A tryptophan on a loop marks one end of this site on the DksA C4-type domain-containing protein from Comamonas aquatica. From there the surface runs past a loop tyrosine and across strands bearing lysines to a helix carrying glutamates. The binder is a nanobody of 126 residues. All complexes described here are modelled, and the binding outcomes drawn from them are predictions, not measurements.

Target sequence: MSAPLHPLLEDVQLECRNGWYNIVRVLCEQLQDQADRFGAPEPKVLEVKEKYGTLHFYANQCSQTQYALIELAEELSAHTCEVCGKAATLRRFGWLQTLCEEHAEDAGTC

Starting nanobody: QVQLVESGGGLVQPGGSLRLSCAASGSFVIVLDAGWYRQAPGKQRELVAHITSGGETGYADSVKGRFTISRDNAKNTVYLQMNSLKPEDTAVYYCNEDIRVRPRGDGGLISSYESWGQGTQVTVSS

Residues are numbered sequentially along each chain, not by an antibody scheme. At the start, the binder's framework and CDR2 cover the target's Trp95 and Tyr52, while CDR3 runs along the strand containing Tyr58 and reaches the helix at Tyr67. Each round makes substitutions in the working design, the best binder so far, and is judged against it.

## Round 1: Asp33His

The Asp33His variant is predicted to engage the target less strongly than the working design. In CDR1, Asp33 rests against the target's Tyr52 and hydrogen-bonds to its His56. Histidine touches both but loses the hydrogen bond, which suggests that the small polar partner is worth more than added ring contact. Asp33 stays.

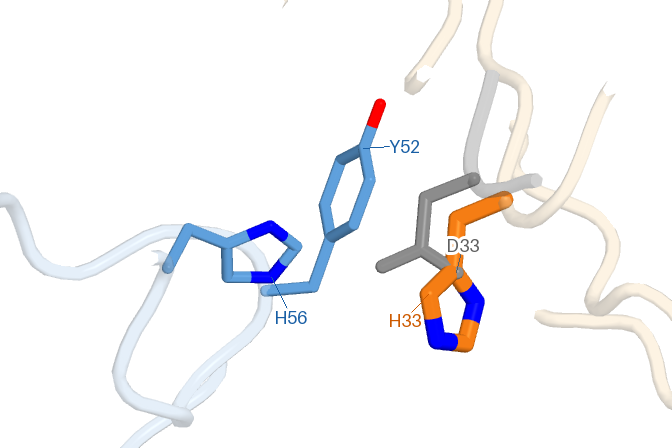
Asp33His beside Tyr52 and His56, with the old side chain in gray, the new one in orange and target residues in blue. These views use one predicted model apiece and draw its polar contacts as dashes; the discussion ignores those that don't recur across predictions.

## Round 2: Tyr59Phe

Introducing Tyr59Phe leaves predicted affinity about unchanged. This CDR2 tyrosine only grazes the target's Gly94 and Trp95, and phenylalanine still brushes Trp95. The hydroxyl appears to contribute little, and the substitution is not kept.

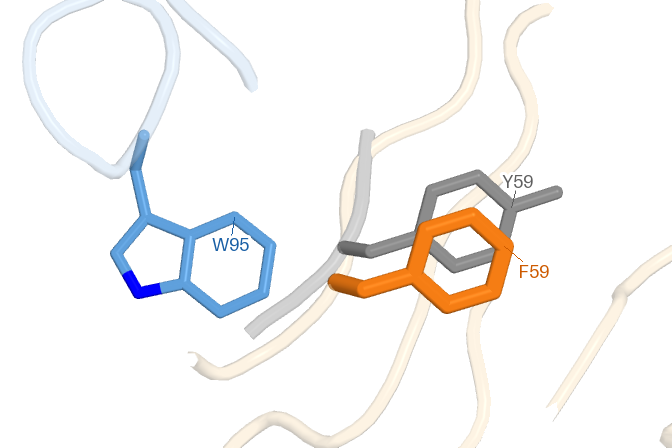
Tyr59Phe near the target's Trp95.

## Round 3: Leu32Lys and Ser112Arg

With Leu32Lys and Ser112Arg together, the modelled binder is about as tight as the working design. In CDR1, Leu32 hardly reaches the target's Tyr67, whereas lysine forms a salt bridge with Glu71. In CDR3, Arg112 retains the serine's backbone hydrogen bond to the target's Ala59 and its contact with Tyr67, adding contact with Tyr58 and a salt bridge to Glu74.

Elsewhere, the binder's Ser111 gains a hydrogen bond to the target's Gln61 backbone, but its Arg100 loses a bridge to Glu71. Gains and losses may cancel, and neither substitution is kept.

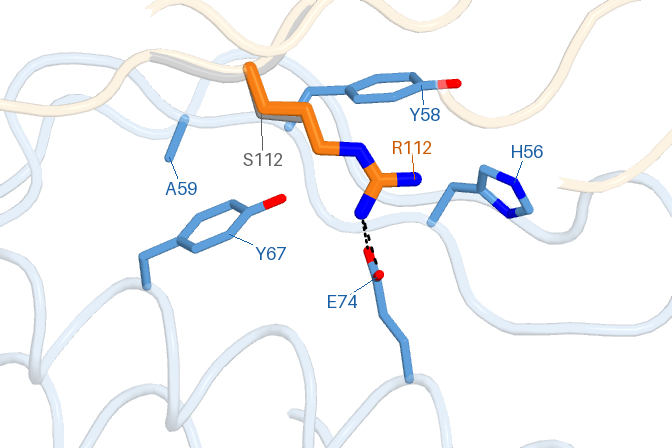
Ser112Arg among the target's Tyr58, Ala59, Tyr67 and Glu74.

## Round 4: Arg100Trp

For predicted binding, Arg100Trp is neutral. This CDR3 arginine lies against the target's Tyr67 and pairs with Glu71, and tryptophan keeps only the Tyr67 contact. Either the salt bridge is worth little or the larger ring makes up for it. The working design is unchanged.

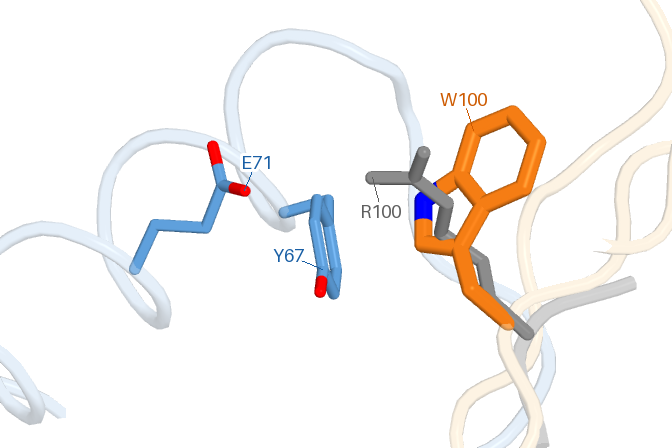
Arg100Trp with the target's Tyr67 and Glu71.

## Round 5: Leu32Lys and Pro103Val

The variant carrying Leu32Lys and Pro103Val is predicted to engage the target more strongly. Lys32 again replaces a glancing contact with the target's Tyr67 by a salt bridge to Glu71. Position 103 in CDR3 has no steady target contact as either proline or valine.

The new charge pair is the visible explanation, but removing a proline can alter how a loop moves, and neither substitution is tested alone. Both enter the working design.

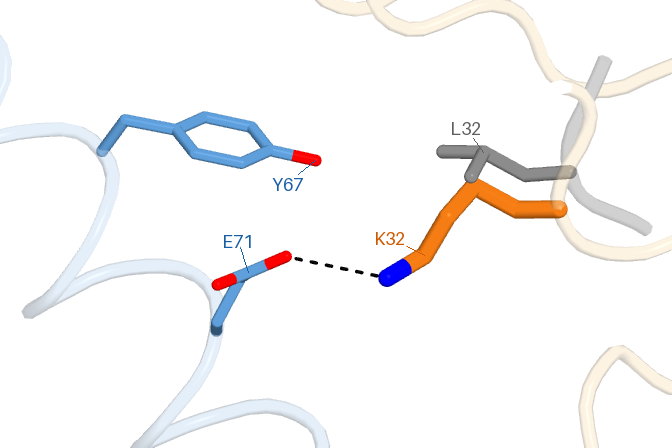
Leu32Lys beside the target's Tyr67 and Glu71.

## Round 6: Ser112Arg

Introducing Ser112Arg alone into the new working design sharply decreases predicted affinity. Arginine keeps contact with the target's Tyr67, bridges to Glu74 and hydrogen-bonds to the Phe57 backbone, but the serine's backbone bond to Ala59 is gone.

Fitting the long charged side chain may pull CDR3 away from its pairing with the target strand. That would fit round 3, where the backbone bond survives and the pair of substitutions is neutral. Ser112 stays.

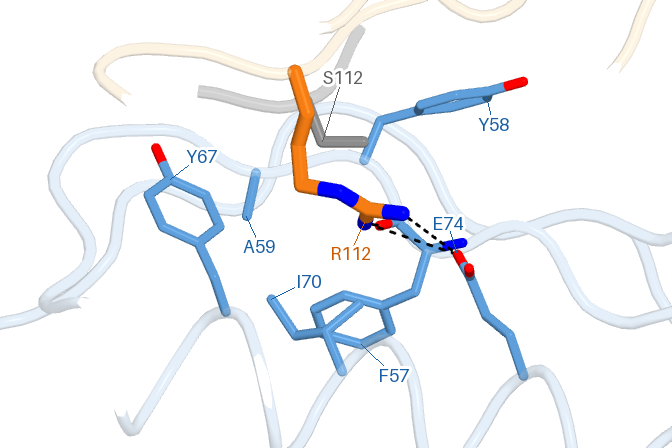
Ser112Arg with the target's Phe57, Ala59, Tyr67 and Glu74.

## Round 7: Asp98Tyr

With Asp98Tyr, the binder is predicted to be far looser than the working design. Asp98 in CDR3 forms a salt bridge with the target's Lys51, hydrogen-bonds to His56 and Tyr58, and sits against the Tyr58 ring. The variant has no reliable placement on the target, so its contacts cannot be read. A bulky neutral ring probably cannot replace a compact carboxylate here, and it is dropped.

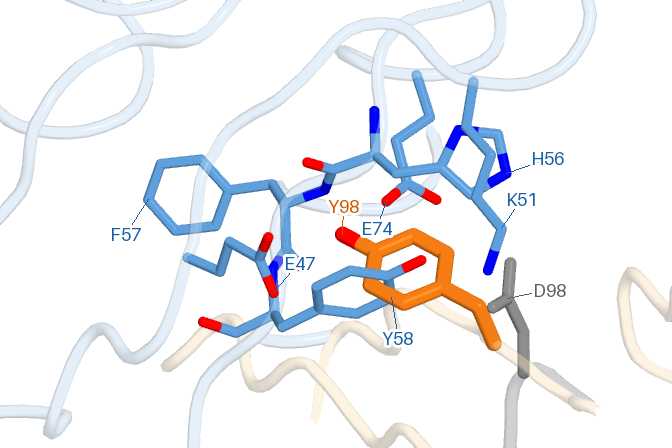
Asp98Tyr, laid onto the earlier design's pose, near the target's Lys51, His56 and Tyr58.

## Round 8: Glu114Val

For predicted binding, Glu114Val is strongly detrimental. This CDR3 glutamate bridges to the target's Lys49 and Lys51 and lies against Tyr58, although it is also near the like-charged Glu47. Valine keeps only the Tyr58 contact.

The binder's Arg100 gains bonds to the target's Tyr67 and Glu74, while its Ser112 loses contact with Tyr67. Pairing with the lysines seems to outweigh any repulsion from Glu47, so Glu114 stays.

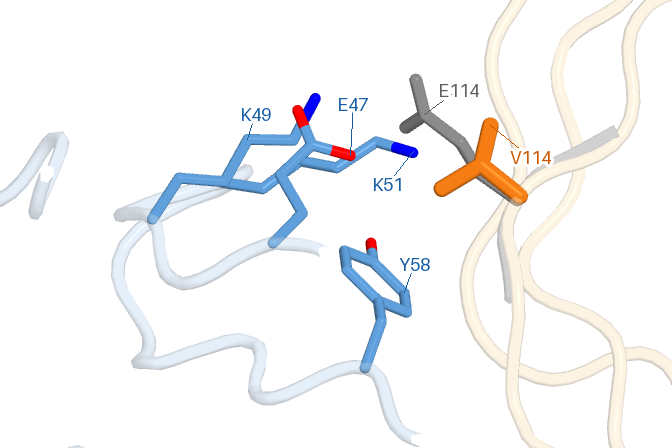
Glu114Val among the target's Glu47, Lys49, Lys51 and Tyr58.

## Round 9: Tyr59Pro and Asp98Gly

The variant with Tyr59Pro and Asp98Gly is predicted to engage the target far less strongly, and the model finds no dependable binding position. Glycine removes the carboxylate that serves the target's Lys51, His56 and Tyr58. Proline replaces a marginal contact near Trp95 and could distort the binder's backbone. Round 7 casts suspicion on losing Asp98, but the effects cannot be separated. Both are discarded.

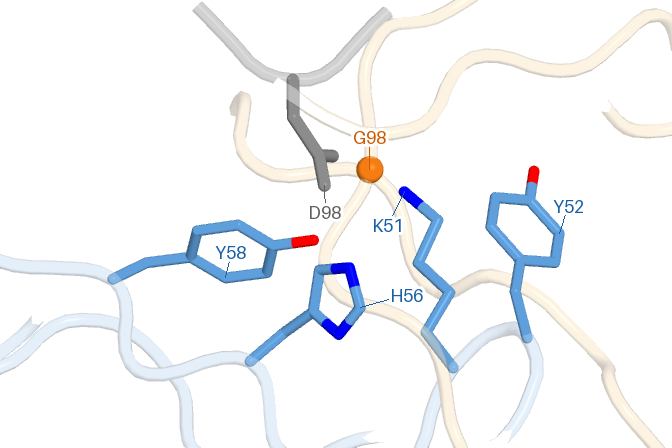
Asp98Gly, laid onto the earlier design's pose, beside the target's Lys51, His56 and Tyr58.

## Round 10: Asn96Tyr and Asp98Glu

Introducing Asn96Tyr and Asp98Glu greatly decreases predicted affinity. At the base of CDR3, Tyr96 leans on the target's Lys51 where asparagine makes a hydrogen bond. Glu98 still reaches His56 and touches Tyr58, but loses the Lys51 salt bridge and the Tyr58 hydrogen bond.

The binder's Tyr37 also loses its hydrogen bond to the target's Tyr52, though binder Asp33 gains contact with His56 and Arg100 a bridge to Glu74. Keeping the charge is not enough in this pair, perhaps because larger side chains crowd Lys51. Neither is kept.

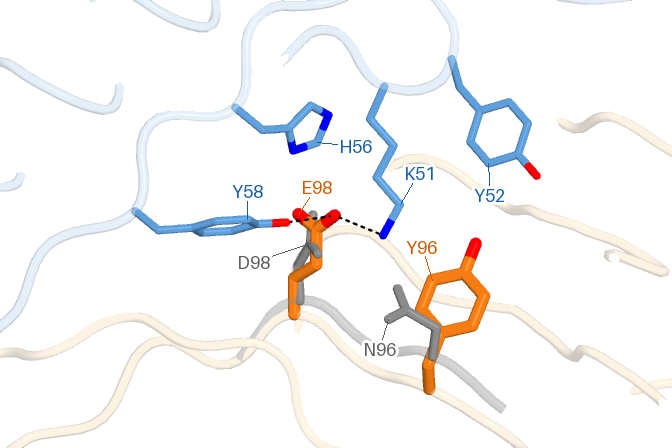
Asn96Tyr and Asp98Glu around the target's Lys51, Tyr52, His56 and Tyr58.

## Round 11: Ile110Leu and Tyr113Arg

With Ile110Leu and Tyr113Arg, both in CDR3, the modelled binder is looser than the working design. Leu110 preserves contact with the target's Gln64 and Tyr67 and the backbone bond to Cys62, adding one to Gln61. Arg113, like the tyrosine, only skims the target's Leu46 and Tyr58, and no longer brushes Asn60. The binder's Ser112 gains a hydrogen bond to the Ala59 backbone. These contacts do not explain the decline, and the pair is dropped.

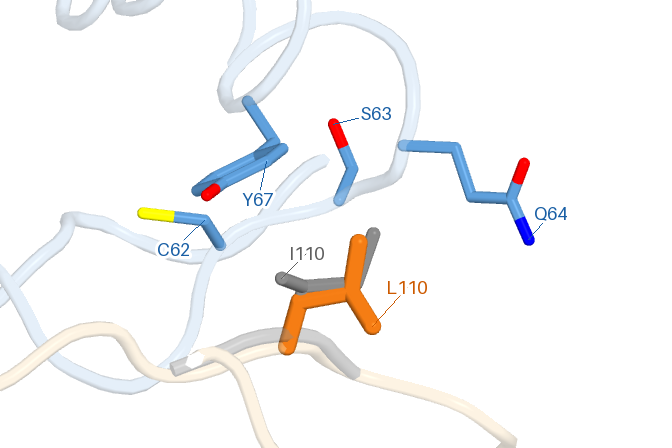
Ile110Leu beside the target's Cys62, Gln64 and Tyr67.

## Round 12: Gly58Arg

For predicted binding, Gly58Arg is detrimental. This CDR2 glycine makes only faint contact with the target's Trp95. Arginine reaches the target's Leu96, but the binder's His50 loses Trp95, and its Asp33 loses both Tyr52 and His56. The added bulk seems to unsettle neighbouring contacts, so glycine stays.

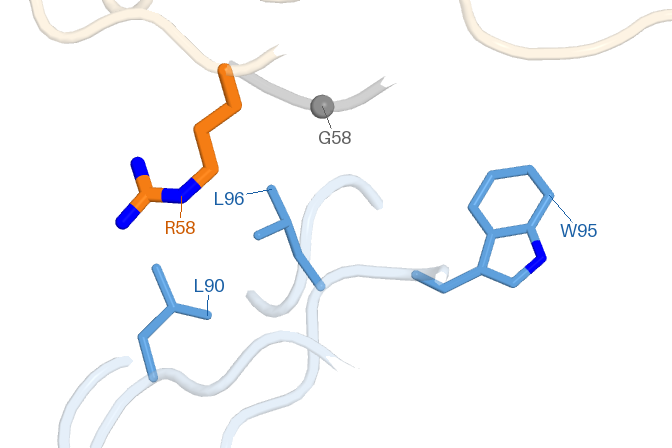
Gly58Arg near the target's Trp95 and Leu96.

## Round 13: Arg100Val

The Arg100Val variant is predicted to engage the target more strongly than the working design. By now Arg100 only lies against the target's Tyr67, and Glu71 is paired with the binder's Lys32. Valine keeps the ring contact, and Lys32 gains a hydrogen bond to Tyr67.

A small uncharged neighbour may give the lysine room to settle. The neutral tryptophan of round 4, tested without Lys32, also suggests that this position needs no charge. Val100 is carried forward.

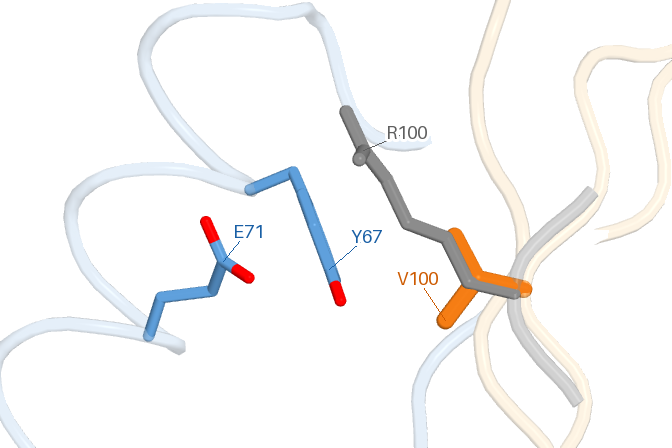
Arg100Val with the target's Tyr67 and Glu71.

## Round 14: Ser112Tyr

Introducing Ser112Tyr increases predicted affinity. Tyrosine preserves the backbone bond to the target's Ala59 and extends the contact with Tyr67 to Phe57, Tyr58, Ile70 and Glu74, also hydrogen-bonding to Glu74. The binder's Ser111 gives up its bond to the Gln61 backbone.

The ring appears to fill a largely hydrophobic space between strand and helix while offering a polar tip to the glutamate. Unlike arginine, it reaches Glu74 without bringing a charge into that space. Tyr112 joins the working design.

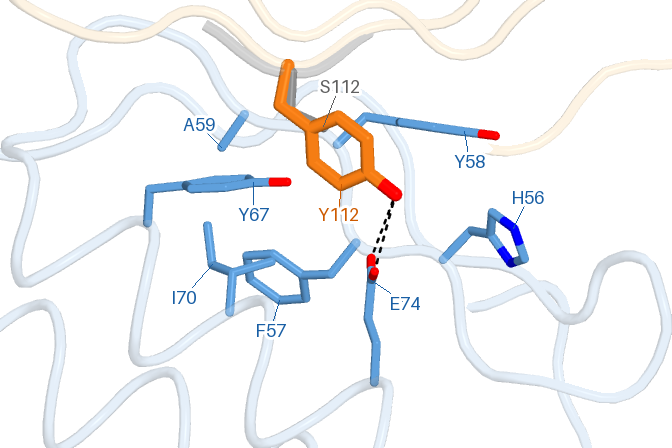
Ser112Tyr among the target's Phe57, Tyr58, Ala59, Tyr67, Ile70 and Glu74.

## Round 15: Ser111Ala

With Ser111Ala, the modelled binder is about as tight as the working design. The CDR3 serine touches and hydrogen-bonds to the target's Asn60, whereas alanine only brushes Ala59 and Asn60. That bond seems dispensable, perhaps because water can replace it. With no gain, serine stays.

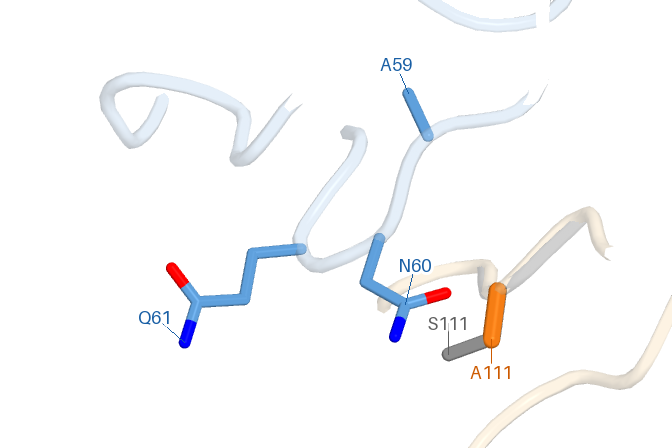
Ser111Ala beside the target's Ala59, Asn60 and Gln61.

## Round 16: Ile110Val

For predicted binding, Ile110Val is neutral. Valine retains the backbone bonds to the target's Gln61 and Cys62 and the contacts with Gln64 and Tyr67. Isoleucine's extra carbon apparently adds little, and the working design is unchanged.

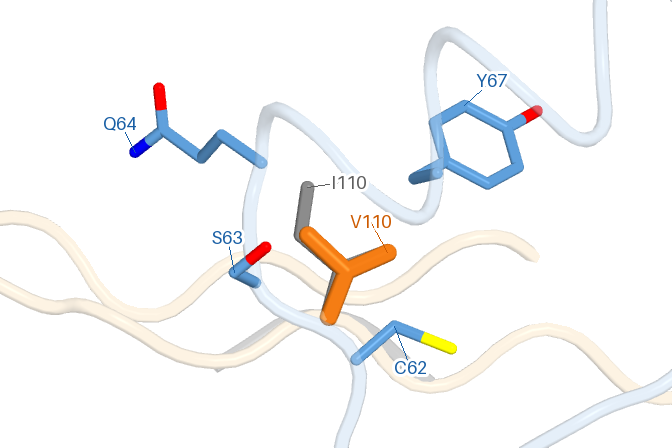
Ile110Val with the target's Cys62, Gln64 and Tyr67.

## Round 17: Tyr112Met

The Tyr112Met variant is predicted to engage the target less strongly. Methionine keeps the backbone bond to the target's Ala59 and nestles against Ala59, Cys62, Tyr67 and Ile70, but gives up Phe57, Tyr58 and Glu74. The binder's Lys32 also loses its hydrogen bond to Tyr67. Hydrophobic bulk alone seems a poor substitute for the ring and hydroxyl, so Tyr112 stays.

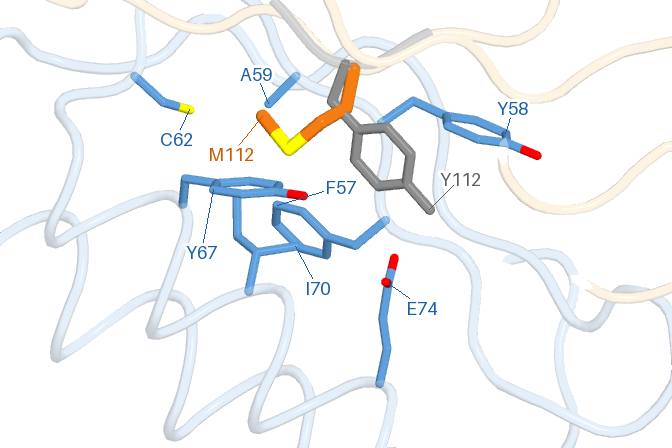
Tyr112Met among the target's Phe57, Tyr58, Cys62, Tyr67, Ile70 and Glu74.

## Round 18: Asn96Glu

Introducing Asn96Glu leaves predicted affinity essentially unchanged. The asparagine's hydrogen bond to the target's Lys51 becomes a salt bridge, and glutamate adds a hydrogen bond to Tyr52. Lys51 already pairs with the binder's Asp98 and Glu114, so another acid may have little to offer. Asn96 stays.

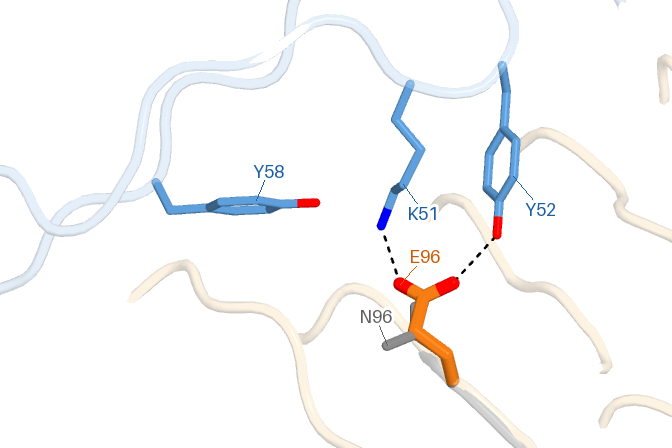
Asn96Glu beside the target's Lys51, Tyr52 and Tyr58.

## Round 19: Thr57Arg

With Thr57Arg, the binder is predicted to be about as tight as the working design. This CDR2 position hydrogen-bonds to the target's Arg92 through its own backbone, which arginine does equally well. The side chain seems to matter little, and the substitution is not kept.

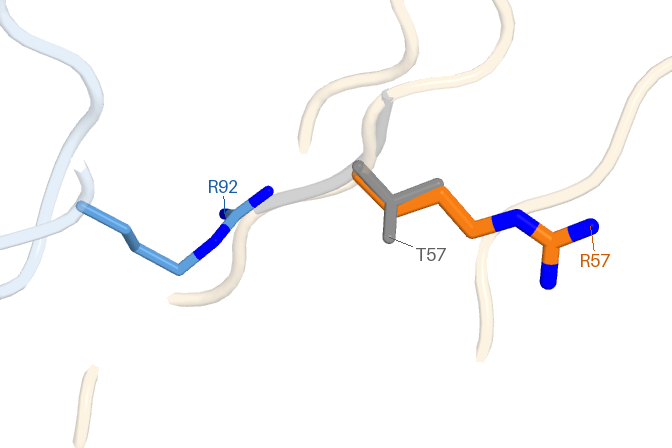
Thr57Arg near the target's Arg92.

## The resulting design

The best design overall is the one from round 14, carrying Leu32Lys, Arg100Val, Pro103Val and Ser112Tyr. It is predicted to bind far better than the starting nanobody, with a confidently modelled interface.

Final nanobody: QVQLVESGGGLVQPGGSLRLSCAASGSFVIVKDAGWYRQAPGKQRELVAHITSGGETGYADSVKGRFTISRDNAKNTVYLQMNSLKPEDTAVYYCNEDIVVRVRGDGGLISYYESWGQGTQVTVSS

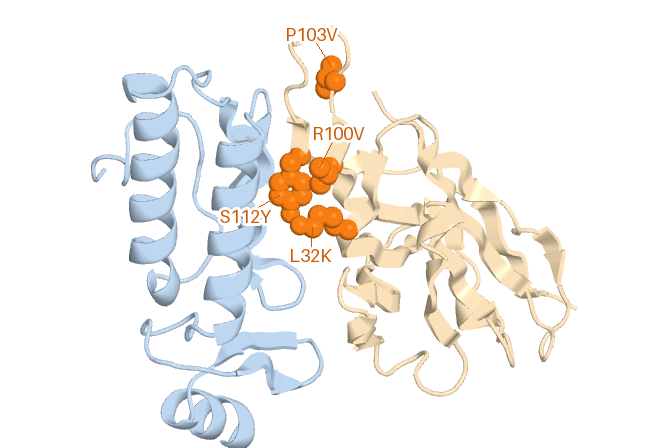
The whole final complex, with the target in pale blue, the binder in pale orange and the side chains that differ from the start as orange spheres.

## What the target wants

The predictions favor acids facing the target's strand lysines: binder Asp98 for Lys51, His56 and Tyr58, and binder Glu114 for Lys49 and Lys51. Every variant that replaces either fares far worse, though some carry a second substitution. Binder Asp33 is preferred over histidine beside the target's His56.

Toward the helix, they favor a tyrosine at binder position 112, filling the space by the target's Phe57, Tyr67 and Ile70 and bonding to Glu74. A small hydrophobic residue suits position 100, next to a lysine at 32 that pairs with the target's Glu71, although the lysine's benefit is only seen together with Val103.

The favored designs also preserve backbone pairing from binder positions 110 and 112 to the target's Gln61, Cys62 and Ala59. At the other end, the binder's Tyr37, Leu47, His50 and Ala60 cover Tyr52 and Trp95, and its Glu56 pairs with Arg92 in the final model, but none of these is varied. Binder positions 57, 59, 96, 110 and 111 each accept a substitution without predicted gain.

The predictions argue against removing the key acids, crowding the target's Lys51, or placing arginine at binder position 58 or 112. A new salt bridge is not enough to improve modelled binding, and the favored substitutions leave the backbone pairing and the acidic anchors in place.